# Editing an antibody against a Pseudoalteromonas SHNi-TPR protein

The surface this antibody covers is mostly helical, with acidic side chains beside a stretch of hydrophobic residues and histidines, and loops along the edges. It belongs to a tetratricopeptide SHNi-TPR domain-containing protein from Pseudoalteromonas.

Target sequence: MALIEQPESSIDTPLEYALAPWQYAIKTGNHAFQHGQFDSARDKYQSALNLAGHLLERFVKSEASDEQLTAIEHCCPALVVAAHNLADCFLALSKPERACQQLIEVHTAILHLVENASIEIVEIACHHLHKTRQELINFASCHPHLPELIEQVNMAMEGGFNRPHIVH

Starting antibody Fv: VH: EVQLQQSGPELVKPGASVKVSCKASGYTFLDYPMYWVKQSHGKSLEWIGYIIPVLDLTSYNQKFKGKATLTVDKSSSTAFMHLNSLTSEDSAVYYCARGMSYLKEGRDYWGQGTSVTVSS VL: DIVLTQSPASLAVSLGQRATISCKASQSVLDNGRNRLNWYQQKPGQPPKLLIYAASNRASAIPARFSGSGSGTDFTLNIHPVQEEDAATYYCQQYNTRPLTFGGGTKLEIK

This is the structural model for those sequences.
Amino acid sequence: MALIEQPESSIDTPLEYALAPWQYAIKTGNHAFQHGQFDSARDKYQSALNLAGHLLERFVKSEASDEQLTAIEHCCPALVVAAHNLADCFLALSKPERACQQLIEVHTAILHLVENASIEIVEIACHHLHKTRQELINFASCHPHLPELIEQVNMAMEGGFNRPHIVH
Amino acid sequence: EVQLQQSGPELVKPGASVKVSCKASGYTFLDYPMYWVKQSHGKSLEWIGYIIPVLDLTSYNQKFKGKATLTVDKSSSTAFMHLNSLTSEDSAVYYCARGMSYLKEGRDYWGQGTSVTVSS
Amino acid sequence: DIVLTQSPASLAVSLGQRATISCKASQSVLDNGRNRLNWYQQKPGQPPKLLIYAASNRASAIPARFSGSGSGTDFTLNIHPVQEEDAATYYCQQYNTRPLTFGGGTKLEIK
Repeated sequence: MALIEQPESSIDTPLEYALAPWQYAIKTGNHAFQHGQFDSARDKYQSALNLAGHLLERFVKSEASDEQLTAIEHCCPALVVAAHNLADCFLALSKPERACQQLIEVHTAILHLVENASIEIVEIACHHLHKTRQELINFASCHPHLPELIEQVNMAMEGGFNRPHIVH
Repeated sequence: EVQLQQSGPELVKPGASVKVSCKASGYTFLDYPMYWVKQSHGKSLEWIGYIIPVLDLTSYNQKFKGKATLTVDKSSSTAFMHLNSLTSEDSAVYYCARGMSYLKEGRDYWGQGTSVTVSS
Repeated sequence: DIVLTQSPASLAVSLGQRATISCKASQSVLDNGRNRLNWYQQKPGQPPKLLIYAASNRASAIPARFSGSGSGTDFTLNIHPVQEEDAATYYCQQYNTRPLTFGGGTKLEIK
């Protein structure tokens, strides 16, 4: 099915083809995760994360259009889902430091778009800040015994507050 | 049915402060920036700034730095604009406006406006 | 800051005719093929209402008689055919460069 479609029709169709490997990696990663195959799941989620990150970077740099905005609207959640699934894998592998790093990195990536992109992309990226922030809060709540990681989480969530853009 | 309900008119003396509220309903407050706009009588509109509620992240028009402070109360889904050291130049109608999705809605939402009058 | 200059400041148009409103920017609002220029309608005692975004895209539920055109620094709002409910002040606004700025407005009256 996916092999016969090629996009002259709509941006959603070309985007579905570009994200098909991501969908496959998430699906197979989820299957591995459900069967306790956490090393395999990790590798699949890492592949999905790398693809979503590459696509997002490319579309952010591309010519501004409704097609660009549609692609970014799909790539942002793809990045977040892959990063959060990868973090879950690291927790299942008893690697909370690696999980924390993934949660911080995806939150920081979305925040970077909110701080630096066009207004239209800011509007898209804002929708994902609540989820990326909530996963950081959940991580800190579940790991009260890891104060160095909790400090890193708190610093990551305060990034926007520390910018010198307000005069009081 | 998205609604932005602003606080009522303010009549204040020079040098005072005022805090205008904008209560949001009908959508997920944390998902959208909130913009603030000034309109002096018989004049055009001026962008004051916006706030991203989930992070209290602000972006201000340089002209309004030191004059306006944007905050939110996440639990009540309410945005606030604080104006200090008021002068007659601050007399205007002030609007809050929600950010929009250029792809999903293509529609903007504004509060009804709050009149601030600084009497000499 | 990008200054937006609207002309005319006011105009009166008969029912069914064409109203043409100009907006000129002091700097280009074109970025990577996208003209970040909005048009708003404001009736007395009401907040502004978005008509056009990205120079030529009609906002949701805006009638086809409103159209936007132009690129770079020169933009036009057309209203054709003009109806009685179109009596209002019209503003252009750029969102390409912070701070966001508005034009001075054009008051449309119906004869």

All structures and outcomes here come from computer prediction, with nothing measured. The prefixes H: and L: mark the antibody's heavy and light chains, each numbered sequentially, and unprefixed residues belong to the target. Each step edits the current lead and is compared with it.

## Step 1

Q: In CDR-H3, H:G99 grazes E123 and H:G106 has no steady target contact. What does H:G99N + H:G106R do?

A: Predicted affinity rises, and this becomes the current lead. H:N99 packs against E123 and hydrogen-bonds to it, although H:M100 loses its backbone bond there. H:R106 finds no steady partner. An amide suits a carboxylate, making the asparagine the likelier contributor, but the edits are not tested separately.

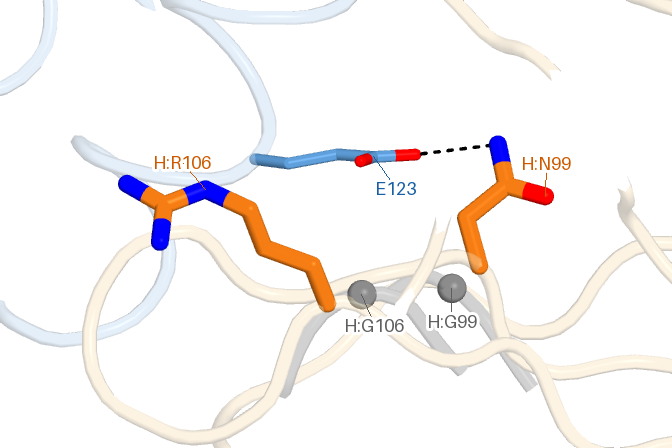
H:G99N + H:G106R near E123, with old side chains gray, new ones orange and target residues blue. These views use one predicted model apiece and draw its polar contacts as dashes; a bond that most other predictions lack is treated as absent in the text.

## Step 2

Q: L:R34, in CDR-L1, packs on A64 and E120 and forms salt bridges with D66 and E120. How does L:R34W fare?

A: It ranks far worse. Tryptophan lies against A64, S65, D66 and L69 and hydrogen-bonds to E120, while H:R106 picks up a salt bridge to D66. Apparently none of this replaces a positive charge between the acids.

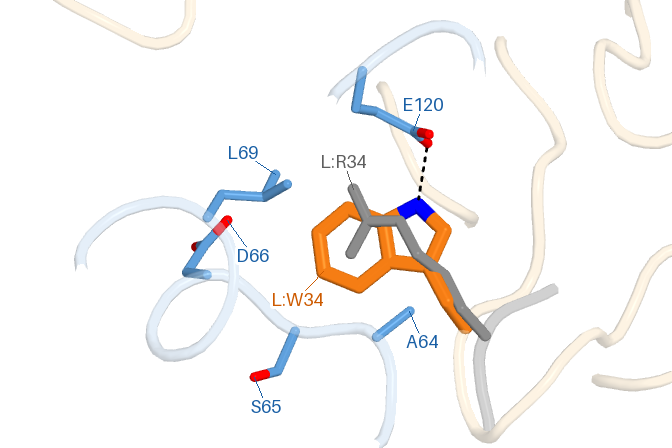
L:R34W beside A64, S65, D66, L69 and E120.

## Step 3

Q: What if that same arginine, bridging D66 and E120, becomes leucine through L:R34L?

A: Predicted affinity falls sharply. No reliable pose emerges, so there are no contacts to interpret. Both replacements remove the charge, which suggests that it matters here.

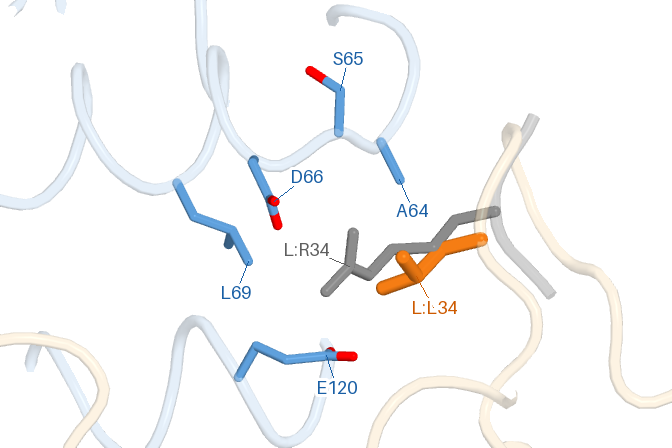
L:R34L with A64, D66 and E120 nearby.

## Step 4

Q: H:N99 packs on and hydrogen-bonds to E123. What comes of lengthening it with H:N99Q?

A: The calculation disfavors it. Glutamine only brushes I119, and H:Y35 also loses its hydrogen bond to E123. The longer side chain probably fits this spot poorly and disturbs its neighbor.

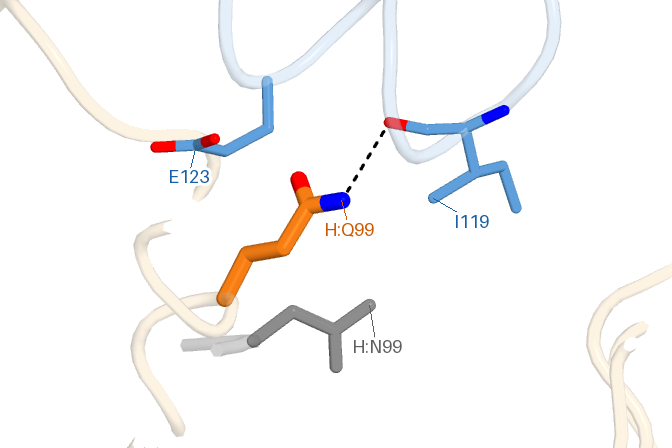
H:N99Q near I119 and E123.

## Step 5

Q: L:R36 forms a salt bridge with E120, and L:N57 in CDR-L2 just reaches D66. What follows from L:R36Y + L:N57R?

A: Predicted affinity is essentially unchanged, so the current lead stays. L:Y36 rests on S118, L:R57 forms a salt bridge with D66, and H:N99 loses its bond to E123. Gains and losses may cancel.

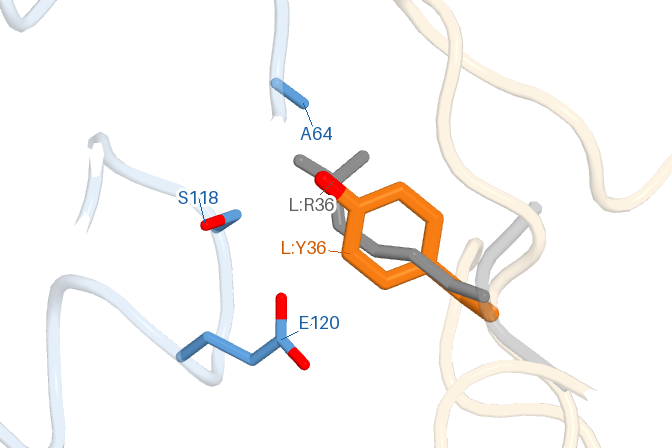
L:R36Y among A64, S118 and E120.

## Step 6

Q: H:T58, in CDR-H2, makes glancing contact with N162. Does H:T58N matter?

A: It ranks about level and is not kept. The asparagine has no steady target contact, as might be expected at the rim of the interface.

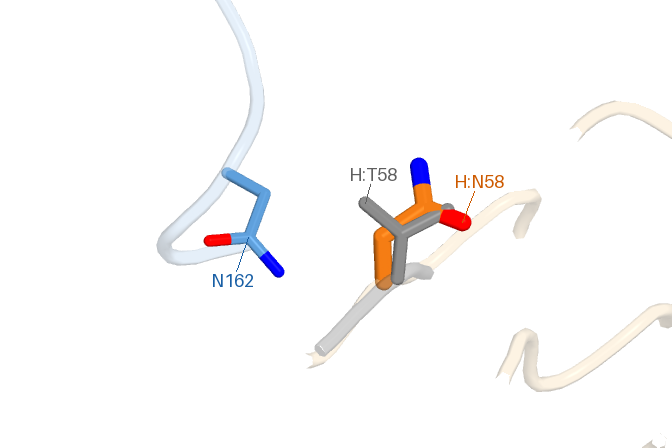
H:T58N near N162.

## Step 7

Q: H:D31 packs on H127, while L:Y95 in CDR-L3 packs on and hydrogen-bonds to E120. How does H:D31N + L:Y95N compare?

A: The pair is predicted to impair binding. H:N31 still meets H127, but L:N95 hardly reaches I119 or E120. Losing the tyrosine's ring and hydroxyl is the likelier cause, though removing the aspartate's charge could contribute.

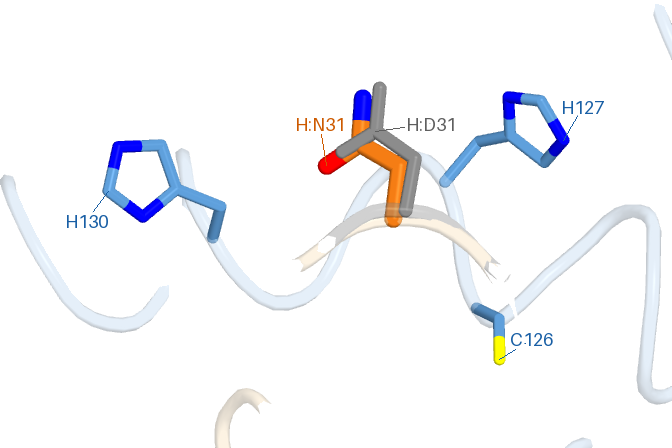
H:D31N alongside C126, H127 and H130.

## Step 8

Q: H:I52 sits against C126, and H:L103 against E73. What happens with H:I52T + H:L103I?

A: Predicted affinity is much lower. Both new residues keep those partners, and L:R34 stops packing on E120. The contacts do little to explain so large a drop, though a smaller, polar threonine may cover C126 less well.

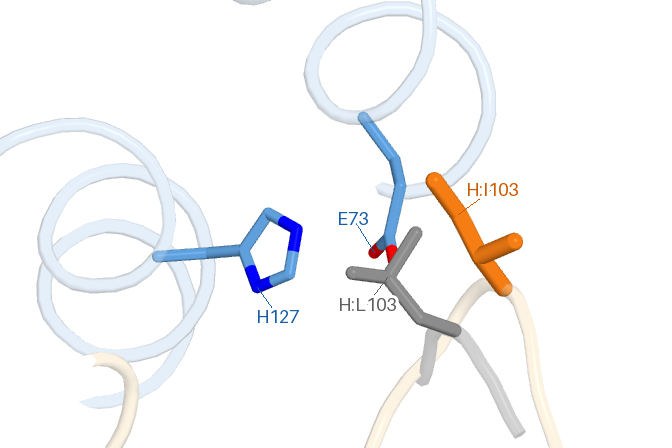
H:L103I near E73 and H127.

## Step 9

Q: H:L103 packs on E73, and L:N96 has no steady partner. What is the effect of H:L103K + L:N96S?

A: The calculation shows no real preference, and the current lead stands. Lysine packs on E73 without forming a salt bridge, and L:S96 stays clear of the target. H:R106 pairs with D66, with no evident net benefit.

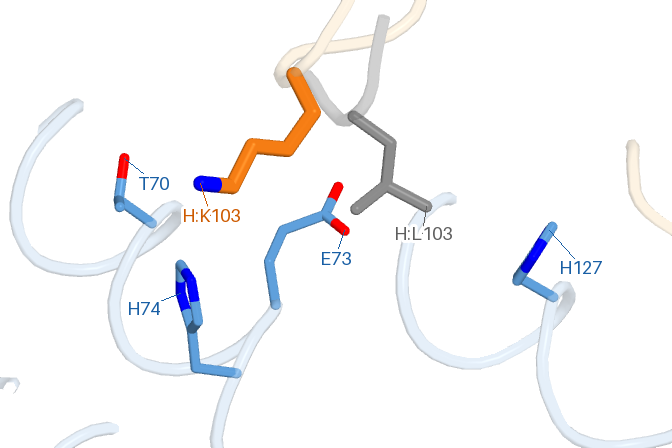
H:L103K with T70, E73, H74 and H127.

## Step 10

Q: How does H:L103P, another replacement for the leucine against E73, rank?

A: It ranks better and becomes the current lead. Proline still packs on E73, while H:N99 loses its hydrogen bond to E123. The contacts do not account for the gain, but proline restricts the backbone and may hold CDR-H3 in a suitable shape.

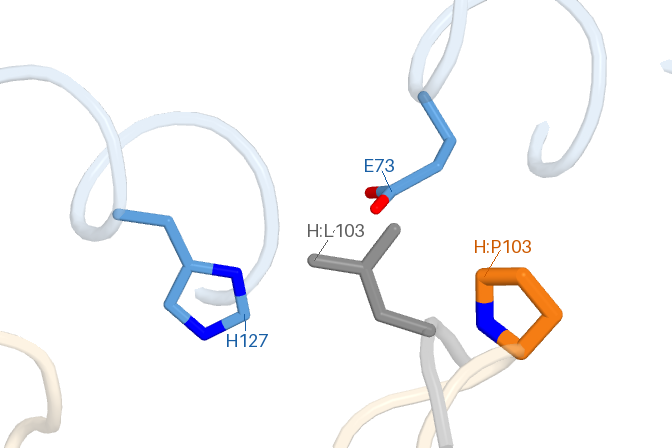
H:L103P near E73 and H127.

## Step 11

Q: H:P33 lies against E123 and C126, and H:L55 against L129. What does H:P33F + H:L55F bring?

A: It is strongly disfavored by the calculation. The rings keep those contacts and H:F55 adds F161, but the pose shifts. H:Y32 no longer packs on H127, nor L:R34 on E120. One or both rings are probably too bulky for this face.

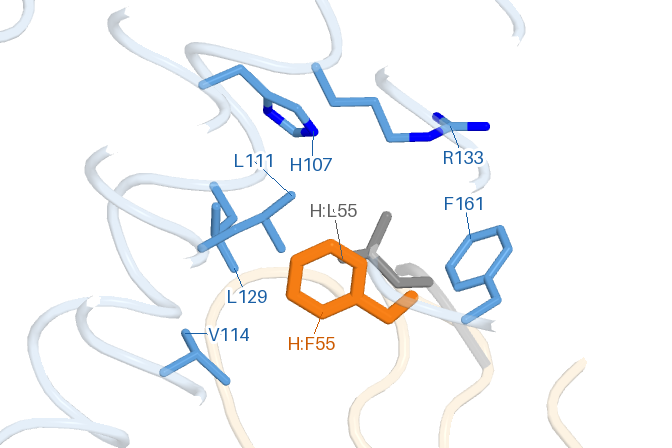
H:L55F among L111, V114, L129, R133 and F161.

## Step 12

Q: H:Y32 packs on H127. L:N32 packs on E63 and A64 and hydrogen-bonds to the backbone of S62 and A64. What about H:Y32G + L:N32S?

A: Predicted affinity falls. Glycine only skims C126, serine retains just the E63 contact, and the antibody shifts. New hydrogen bonds to H127 and E123 evidently fail to compensate. Either edit could be responsible.

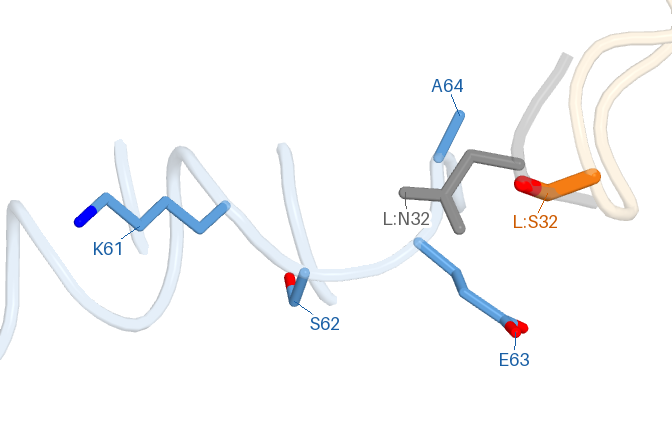
L:N32S beside K61, S62, E63 and A64.

## Step 13

Q: H:L57 packs on F161, and L:R36 forms a salt bridge with E120. Where does H:L57G + L:R36Y rank?

A: It is predicted to improve binding, and both edits join the current lead. Glycine has little contact itself, but H:Y50 and H:I52 now pack on F161, suggesting that removing the leucine makes room. L:Y36 meets S118, and L:Y95 gains I119. L:R36Y also appeared in the neutral pair of step 5, so its own contribution is uncertain.

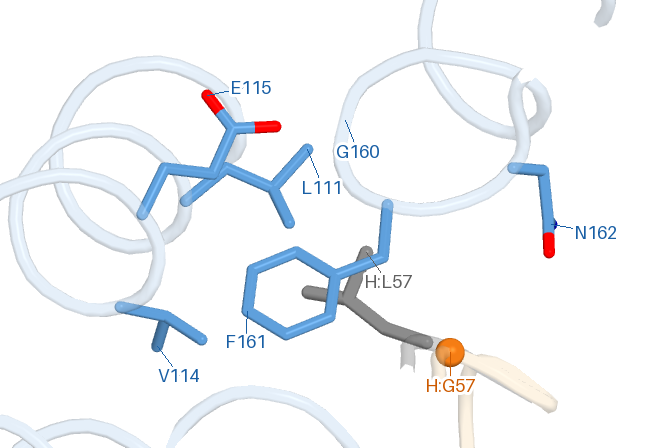
H:L57G near L111, V114, F161 and N162.

## Step 14

Q: H:N99 now only grazes I119 and E123, and L:Y36 packs on S118. What does restoring the starting residues with H:N99G + L:Y36R do?

A: The design ranks worse. L:R36 regains its E120 salt bridge, H:G99 scarcely contacts E123, and H:Y102 stops packing on D66. At least one of the replaced residues seems useful, but the pair cannot tell us which.

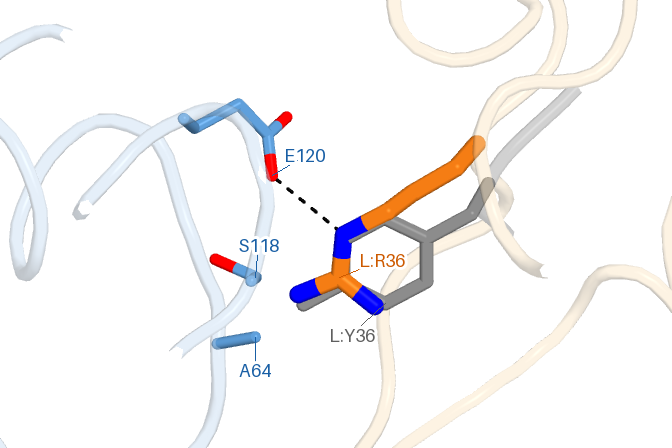
L:Y36R among A64, S118 and E120.

## Step 15

Q: H:I52 packs on C126 and F161, while L:G33 lightly touches E63 and A64. How does H:I52L + L:G33W turn out?

A: Predicted affinity is lower. Leucine keeps both partners and tryptophan packs on E63. H:D31 gains a hydrogen bond to H127, while H:Y32 loses its packing there. The contacts leave the cause unclear, though replacing glycine with a large ring may strain CDR-L1.

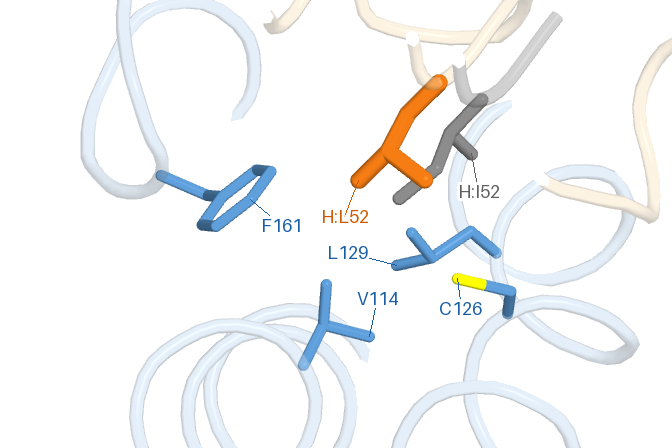
H:I52L with V114, C126, L129 and F161.

## What this target wants

The best design is the current lead from step 13, carrying H:L57G + H:G99N + H:L103P + H:G106R + L:R36Y. It ranks far better than the start, and its predicted interface is confident.

Final antibody Fv: VH: EVQLQQSGPELVKPGASVKVSCKASGYTFLDYPMYWVKQSHGKSLEWIGYIIPVLDGTSYNQKFKGKATLTVDKSSSTAFMHLNSLTSEDSAVYYCARNMSYPKERRDYWGQGTSVTVSS VL: DIVLTQSPASLAVSLGQRATISCKASQSVLDNGRNYLNWYQQKPGQPPKLLIYAASNRASAIPARFSGSGSGTDFTLNIHPVQEEDAATYYCQQYNTRPLTFGGGTKLEIK

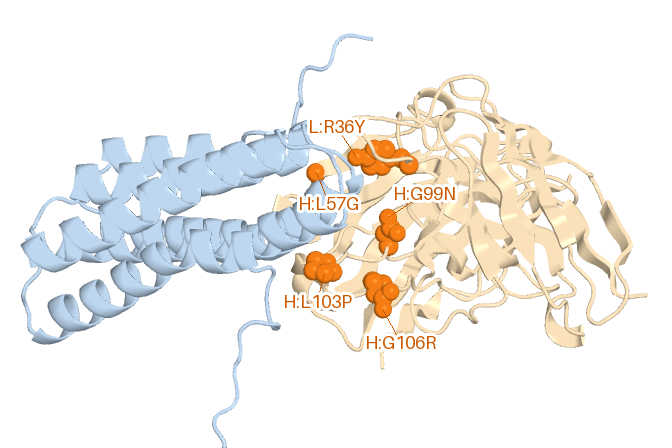
The final complex, with the target pale blue, the antibody pale orange and side chains that differ from the start as orange spheres.

On the acidic side, the predictions most clearly favor arginine at L:34, bridging D66 and E120. Hydrogen-bonding side chains surround it or meet other acids: L:Y95 at E120, H:Y35 at E123, and L:N32 along the S62 to A64 backbone. More positive charge is not automatically favored, since the designs adding L:R57 or H:K103 rank no better.

In CDR-H3, single edits favor proline over leucine at H:103 and asparagine over glutamine at H:99.

Across C126, L129 and H130, the favored design keeps modest nonpolar side chains at H:P33, H:I52, H:V54 and H:L55, with H:Y32 against H127. Glycine at H:57 appears to let H:Y50 and H:I52 reach F161. The evidence for this face comes from paired edits, so it is less certain for any one position.

The predictions argue against removing the charge at L:34, enlarging H:33 and H:55 together, or shrinking H:32 and L:32 together.